# Mutating a nanobody against a DUF4176 domain-containing protein

The target was a DUF4176 domain-containing protein from Eubacteriales.

Target sequence: MVAIKELLPIGSVILLERAVKPLMIYGVRQTNESDGKEYDYIGVLYPEGNVGANAQFLFQHEDIREVIFRGYEDESRAAFLERLEEFYDKKE

Starting nanobody, numbered sequentially along the chain: EVQLVESGGGLVQPGGSLRLSCAASGFTFSDYNMSWVRQAPGKGLEWVSYILNNGDVINYADSVKGRFTISRDNSKNTLYLQMNSLRAEDTASYYCARINSTTGMLDVWGQGTLVTVSS

Predicted complex (target, then binder):
Amino acid sequence: MVAIKELLPIGSVILLERAVKPLMIYGVRQTNESDGKEYDYIGVLYPEGNVGANAQFLFQHEDIREVIFRGYEDESRAAFLERLEEFYDKKE
Amino acid sequence: EVQLVESGGGLVQPGGSLRLSCAASGFTFSDYNMSWVRQAPGKGLEWVSYILNNGDVINYADSVKGRFTISRDNSKNTLYLQMNSLRAEDTASYYCARINSTTGMLDVWGQGTLVTVSS
């Protein structure tokens, strides 16, 4: 898993290794209940979006081949990342 | 053992038609989204179409829209690609690909079936 400060912003559009359709990131640090594993991102097919549960995917930062578009960043996002770092520091 | 086997390729003249089939075995076919992808000689992979596990078609590549139709029969564990109005640019190896249900990456594909469109 990637460091919290290195997470891509939501709204980023990326292409994974071994994939031919891009995804748009809409969440970070998501747990897959089926395998209990935590993933860096959850994304949807681009450009179609969230057309249902079977069009949503969980993946790690290391599986990204290309960042096509980096999402919007501002102070509220920076504050969110600080809260997220605090959450994981307390878990330890 | 997870297996995908493509068939139905061959030599066809421009304007012709072919129907590709993909037989799936070793996994629950109806749980997986599927895609047709193709690779022209000396080029990278190009997606052709993407179909959800329930049979809903998501989209087609612009280059094939209106000419190609993806479908599946979950009772027969088979994926299909009907290709009409074939052009020289459609010459490629065509692969049936399984989409990993967690990551959305291609995790299984077959040996491919060659389609050659030549006058």

All structures and binding effects here were predicted by computation, and none was measured.

Step 1. L52K replaced a CDR2 leucine that only grazed the target's Asn54. The mutation was predicted to hurt binding badly, and the starting design remained the reference. No reliable bound structure emerged. So slight a contact could not explain the loss, but the leucine may have supported its own loop.

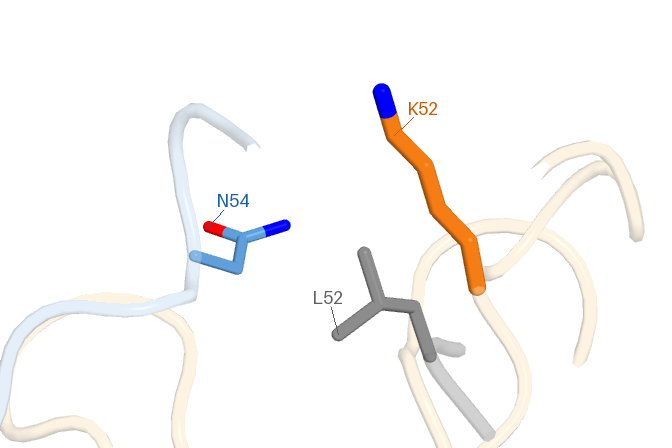
L52K beside target Asn54, with the old side chain in gray, the new one in orange and the target in blue. These views use one predicted model apiece and draw its polar contacts as dashes; the text goes by what most predictions agree on, which may be fewer bonds.

Step 2. S101D changed a CDR3 serine that brushed the target's Gln56 and Phe57. Carrying it, the binder was expected to be about as strong as the reference, which was kept. The aspartate lightly touched Phe57 alone, so its charge apparently found no partner.

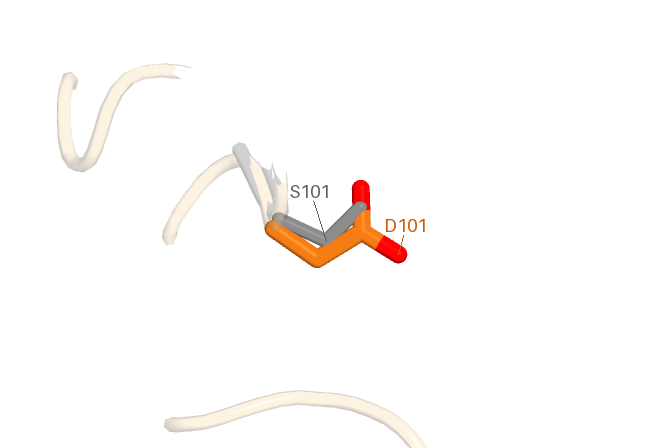
S101D, with no target residue near enough to be drawn.

Step 3. G104F added an aromatic ring where a CDR3 glycine lay lightly against the target's Ala19 and Phe57. The result was modelled as a far looser binder than the reference. It could not be placed with confidence, perhaps because the loop needed glycine's small size or backbone freedom.

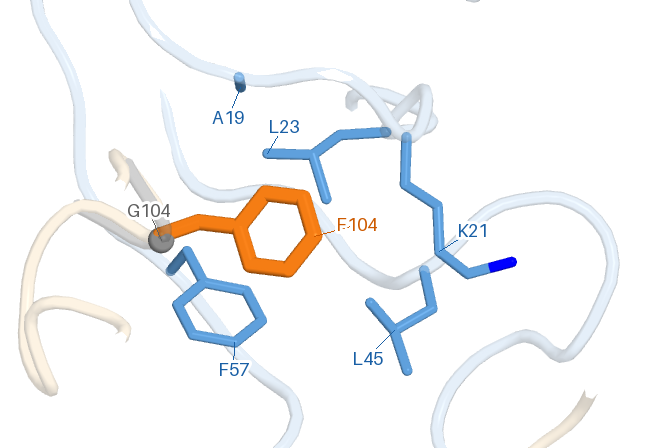
G104F with target Ala19, Lys21, Leu23, Leu45 and Phe57.

Step 4. M105D replaced a CDR3 methionine that rested on the target's Leu16, Glu17 and Asp63. The mutation helped predicted binding, and this design became the reference. Asp105 lay against target Leu16 and Arg18 and hydrogen-bonded to the backbone of Glu17, Arg18 and Ala19. A carboxylate suits a run of backbone NH groups, which probably explained the gain. Binder Val37 also reached target Val20, and the binder's backbone bond to Arg18 shifted from Leu106 to Asp107.

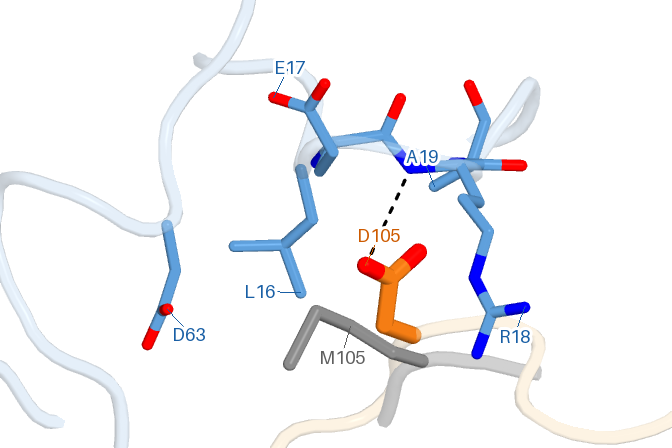
M105D with target Leu16, Glu17, Arg18, Ala19 and Asp63.

Step 5. S101G removed the side chain of a serine that now only grazed target Phe57. With it, the binder was predicted to be much weaker than the reference. No dependable complex was found, and glycine may have left CDR3 too flexible.

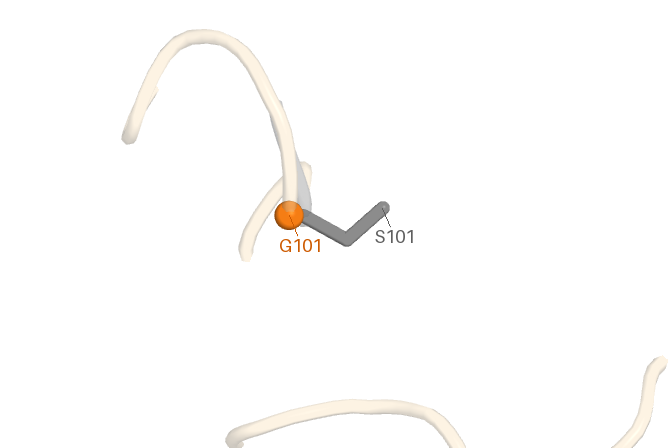
S101G, with no target residue within drawing range.

Step 6. N59S shortened a CDR2 asparagine that both pressed against and hydrogen-bonded to target Glu48. The resulting binder was computed to be looser than the reference. Ser59 bonded to target Lys21 and Glu48 but no longer packed against the latter, and binder Asp107 lost its backbone bond to target Arg18. The added hydrogen bond apparently did not make up for the poorer fit.

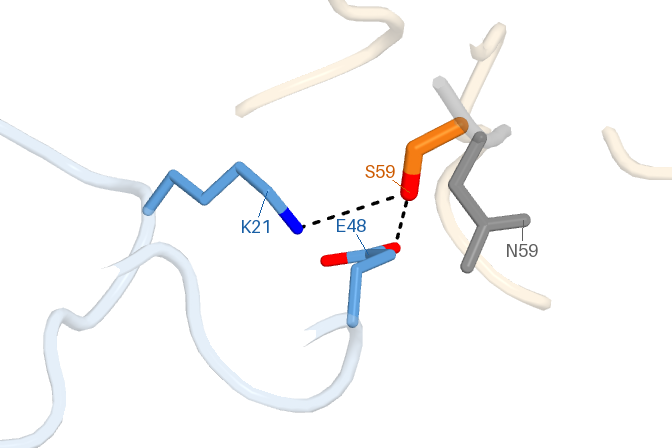
N59S with target Lys21 and Glu48.

Step 7. I58P replaced a CDR2 isoleucine nestled against the target's Leu45, Glu48 and Val51. Predicted binding suffered greatly, and no trustworthy structure resulted. Proline restricts the backbone and lacks an NH group, so it may have distorted this segment as well as removing the isoleucine's packing.

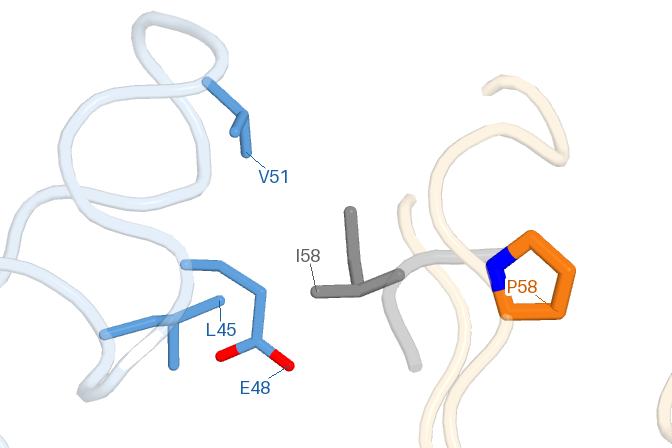
I58P with target Leu45, Glu48 and Val51.

Step 8. D107K reversed the charge of a CDR3 aspartate that made a backbone hydrogen bond to target Arg18. Carrying the lysine, the binder was expected to be far weaker than the reference. Its placement was uncertain. The aspartate may have shaped the loop or offered a favorable charge near the arginine.

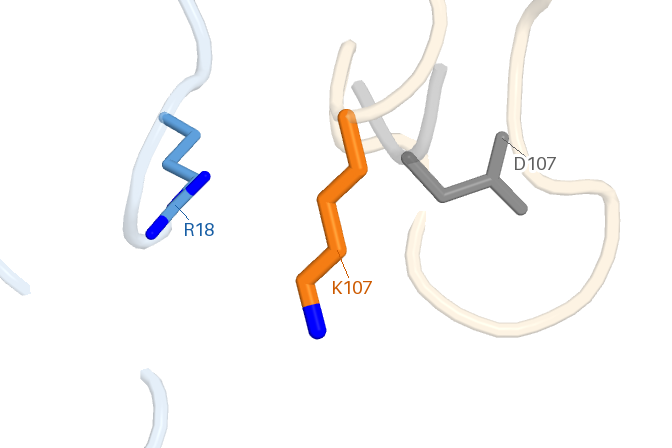
D107K beside target Arg18.

Step 9. D105G removed the aspartate that lay against target Leu16 and Arg18 and bonded to the backbone from Glu17 to Ala19. The result was a much looser predicted binder than the reference. Glycine merely skimmed Arg18 and Ala19, and binder Val37 left target Val20. This supported the idea that the aspartate's side chain anchored the loop.

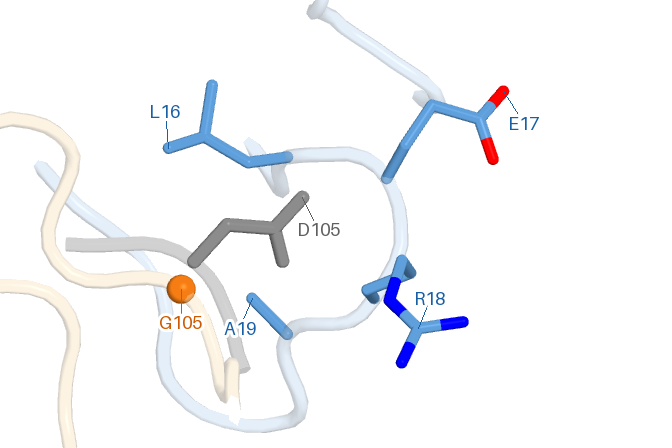
D105G with target Leu16, Glu17, Arg18 and Ala19.

Step 10. S101M put a long nonpolar side chain in place of the serine that brushed target Phe57. The mutation improved computed binding and joined M105D in the reference. Met101 settled against target Asn54, although binder Asp107 lost its backbone bond to target Arg18. The gain could have come from packing or from an effect on the loop's shape, and the contacts did not settle which.

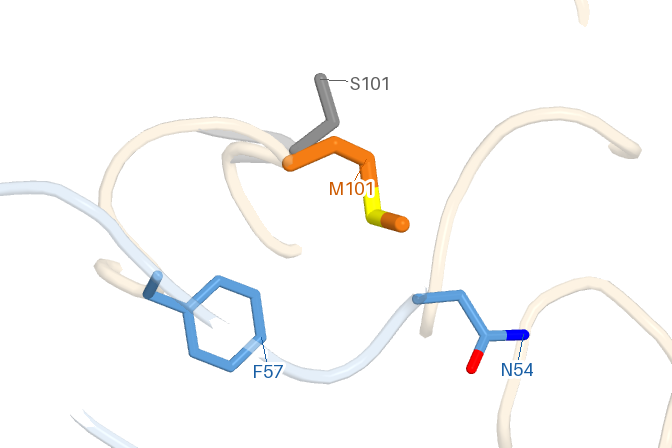
S101M with target Asn54 and Phe57.

Step 11. T103A trimmed a CDR3 threonine in light contact with the target's Leu16, Leu23, Phe57, Leu58 and Phe59. With alanine, the binder was predicted to be far weaker than the reference. Locally only the touch on Phe59 disappeared, but binder Asp105 lost its bonds to the backbone of target Arg18 and Ala19, and binder Tyr50 came off target Lys21. New packing of Asp105 on Ala19 and a backbone bond from binder Leu106 to Arg18 did not compensate. The threonine probably held its neighbors in position.

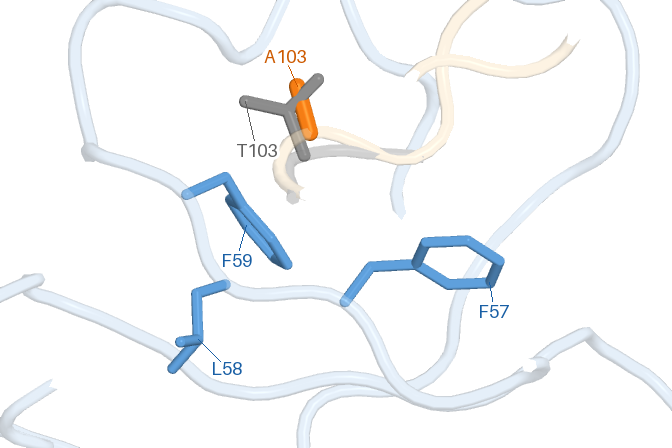
T103A with target Phe57, Leu58 and Phe59.

Step 12. L106F enlarged a CDR3 leucine that rested on target Arg18 and Ala19. The resulting binder was modelled as far tighter than the reference and replaced it. Phe106 lay across target Ala19, Val20 and Lys21, and binder Asp107 regained its backbone bond to Arg18. The broad ring probably covered this loop's nonpolar surface better, since even lysine offers a hydrocarbon stem.

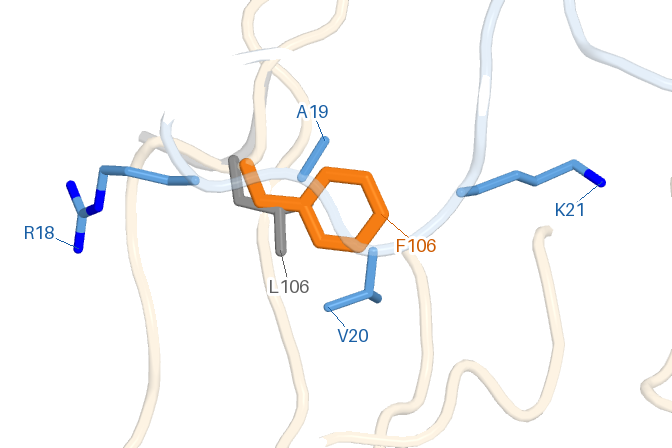
L106F with target Arg18, Ala19, Val20 and Lys21.

Step 13. D107V put a branched, nonpolar residue in place of the aspartate with the backbone bond to target Arg18. The mutation severely hurt predicted binding and gave no reliable complex. Because neutral valine fared like lysine, losing the aspartate seemed to matter more than gaining a positive charge.

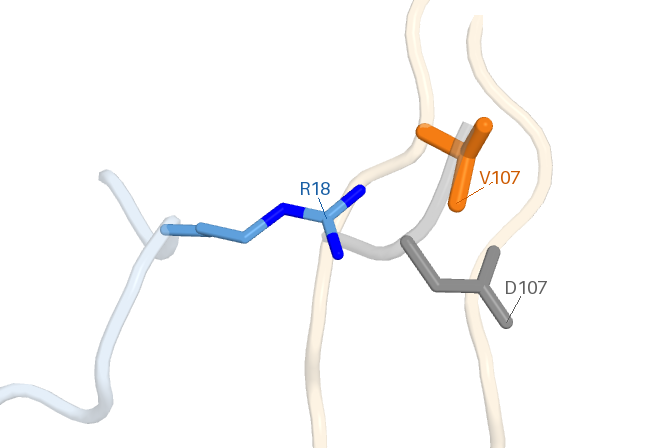
D107V beside target Arg18.

Step 14. D105R reversed the charge of the aspartate that sat against target Leu16 and Arg18 and bonded to the backbone of Arg18 and Ala19. Carrying it, the binder was computed to be much weaker than the reference. Arg105 kept the packing and formed a salt bridge with target Asp63, but it lost those hydrogen bonds and brought positive charge close to Arg18. The binder's backbone bond to Arg18 also moved from Asp107 to Phe106. Lost anchoring and repulsion likely outweighed the salt bridge.

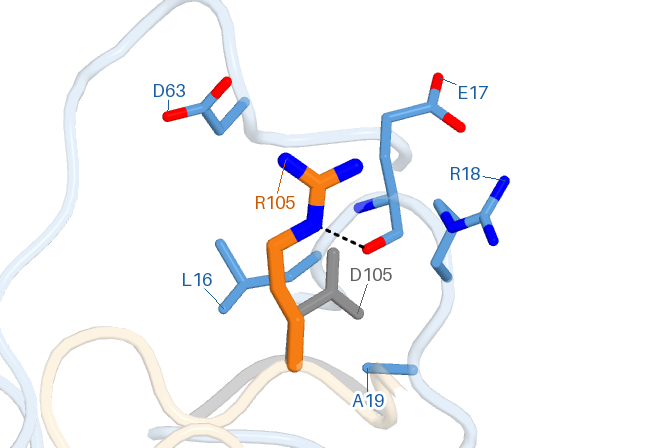
D105R with target Leu16, Glu17, Arg18, Ala19 and Asp63.

Step 15. T102M replaced a CDR3 threonine that leaned on target Tyr39 and paired backbone to backbone with target Leu58. The result was predicted to bind far more loosely than the reference. Methionine kept both contacts, but binder Ile99 and Met101 came away from target Phe57 and Asn54, respectively. The bond to target Arg18 again passed from binder Asp107 to Phe106. Threonine's branched side chain favors an extended backbone and may have kept the loop aligned.

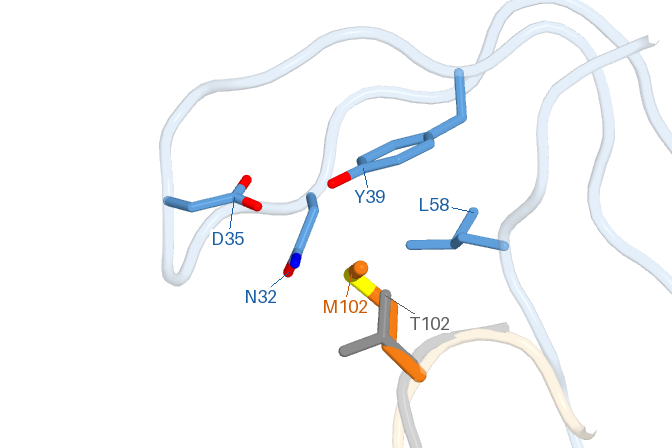
T102M with target Asn32, Asp35, Tyr39 and Leu58.

Step 16. M101H exchanged the methionine resting on target Asn54 for histidine. The mutation neither clearly helped nor hurt predicted binding, so the reference stood. His101 only brushed target Phe57, which suggested that packing against Asn54 was dispensable.

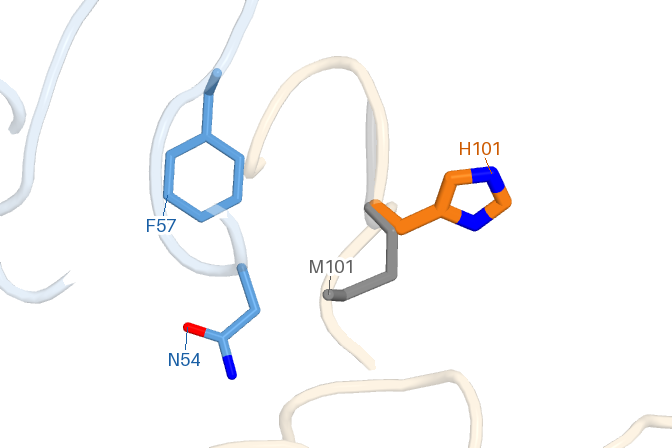
M101H with target Asn54 and Phe57.

Step 17. M101V put a shorter, branched residue in place of the same methionine against target Asn54. With valine, the binder was expected to roughly match the reference, which again stood. Val101 also only grazed target Phe57. Methionine's earlier advantage over serine may therefore have reflected support for the loop that histidine and valine could also give.

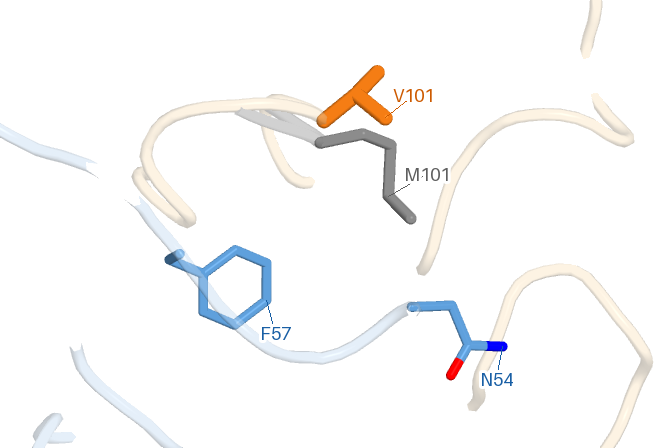
M101V with target Asn54 and Phe57.

The best design was S101M+M105D+L106F. It was predicted to bind far better than the starting nanobody, and its interface was modelled with confidence.

Final sequence: EVQLVESGGGLVQPGGSLRLSCAASGFTFSDYNMSWVRQAPGKGLEWVSYILNNGDVINYADSVKGRFTISRDNSKNTLYLQMNSLRAEDTASYYCARINMTTGDFDVWGQGTLVTVSS

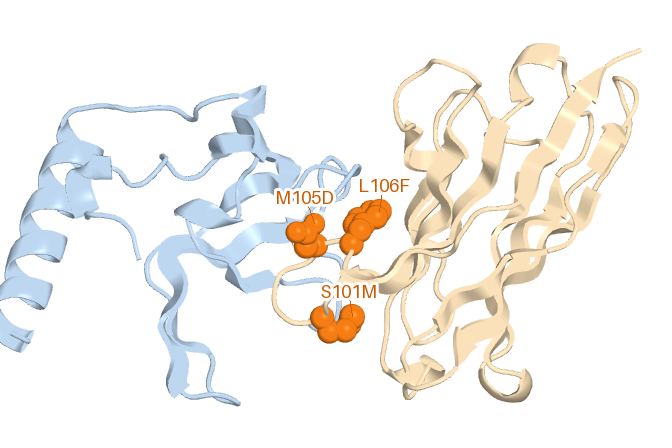
The whole final complex, with the target in pale blue, the binder in pale orange and the side chains of S101M+M105D+L106F as orange spheres.

The predictions favored a binder whose CDR3 fitted the target's stretch from Leu16 to Lys21. That meant aspartate at binder position 105 to bond to the target backbone, phenylalanine at 106 to cover the adjoining nonpolar surface, and aspartate retained at 107. They also favored keeping binder Thr102, Thr103 and Gly104, probably for loop shape, while position 101 accepted methionine, histidine or valine about equally.

In CDR2, the predictions preferred nonpolar Leu52 and Ile58 to the replacements tried, and asparagine to serine at 59, facing target Glu48. Other modelled contacts went untested: binder Val37, Leu45, Trp47 and Tyr50 gathered around target Val20 and Lys21, binder Asn33 and Asn53 bonded to target Asn54, and binder Ile99 rested on target Phe57.

The predictions argued against positive charge at binder positions 52, 105 and 107, proline at 58, glycine at 101 or 105, methionine at 102, alanine at 103, a bulky ring at 104 and valine at 107. Several of these positions hardly touched the target, so light contact was no sign that a residue could be changed freely.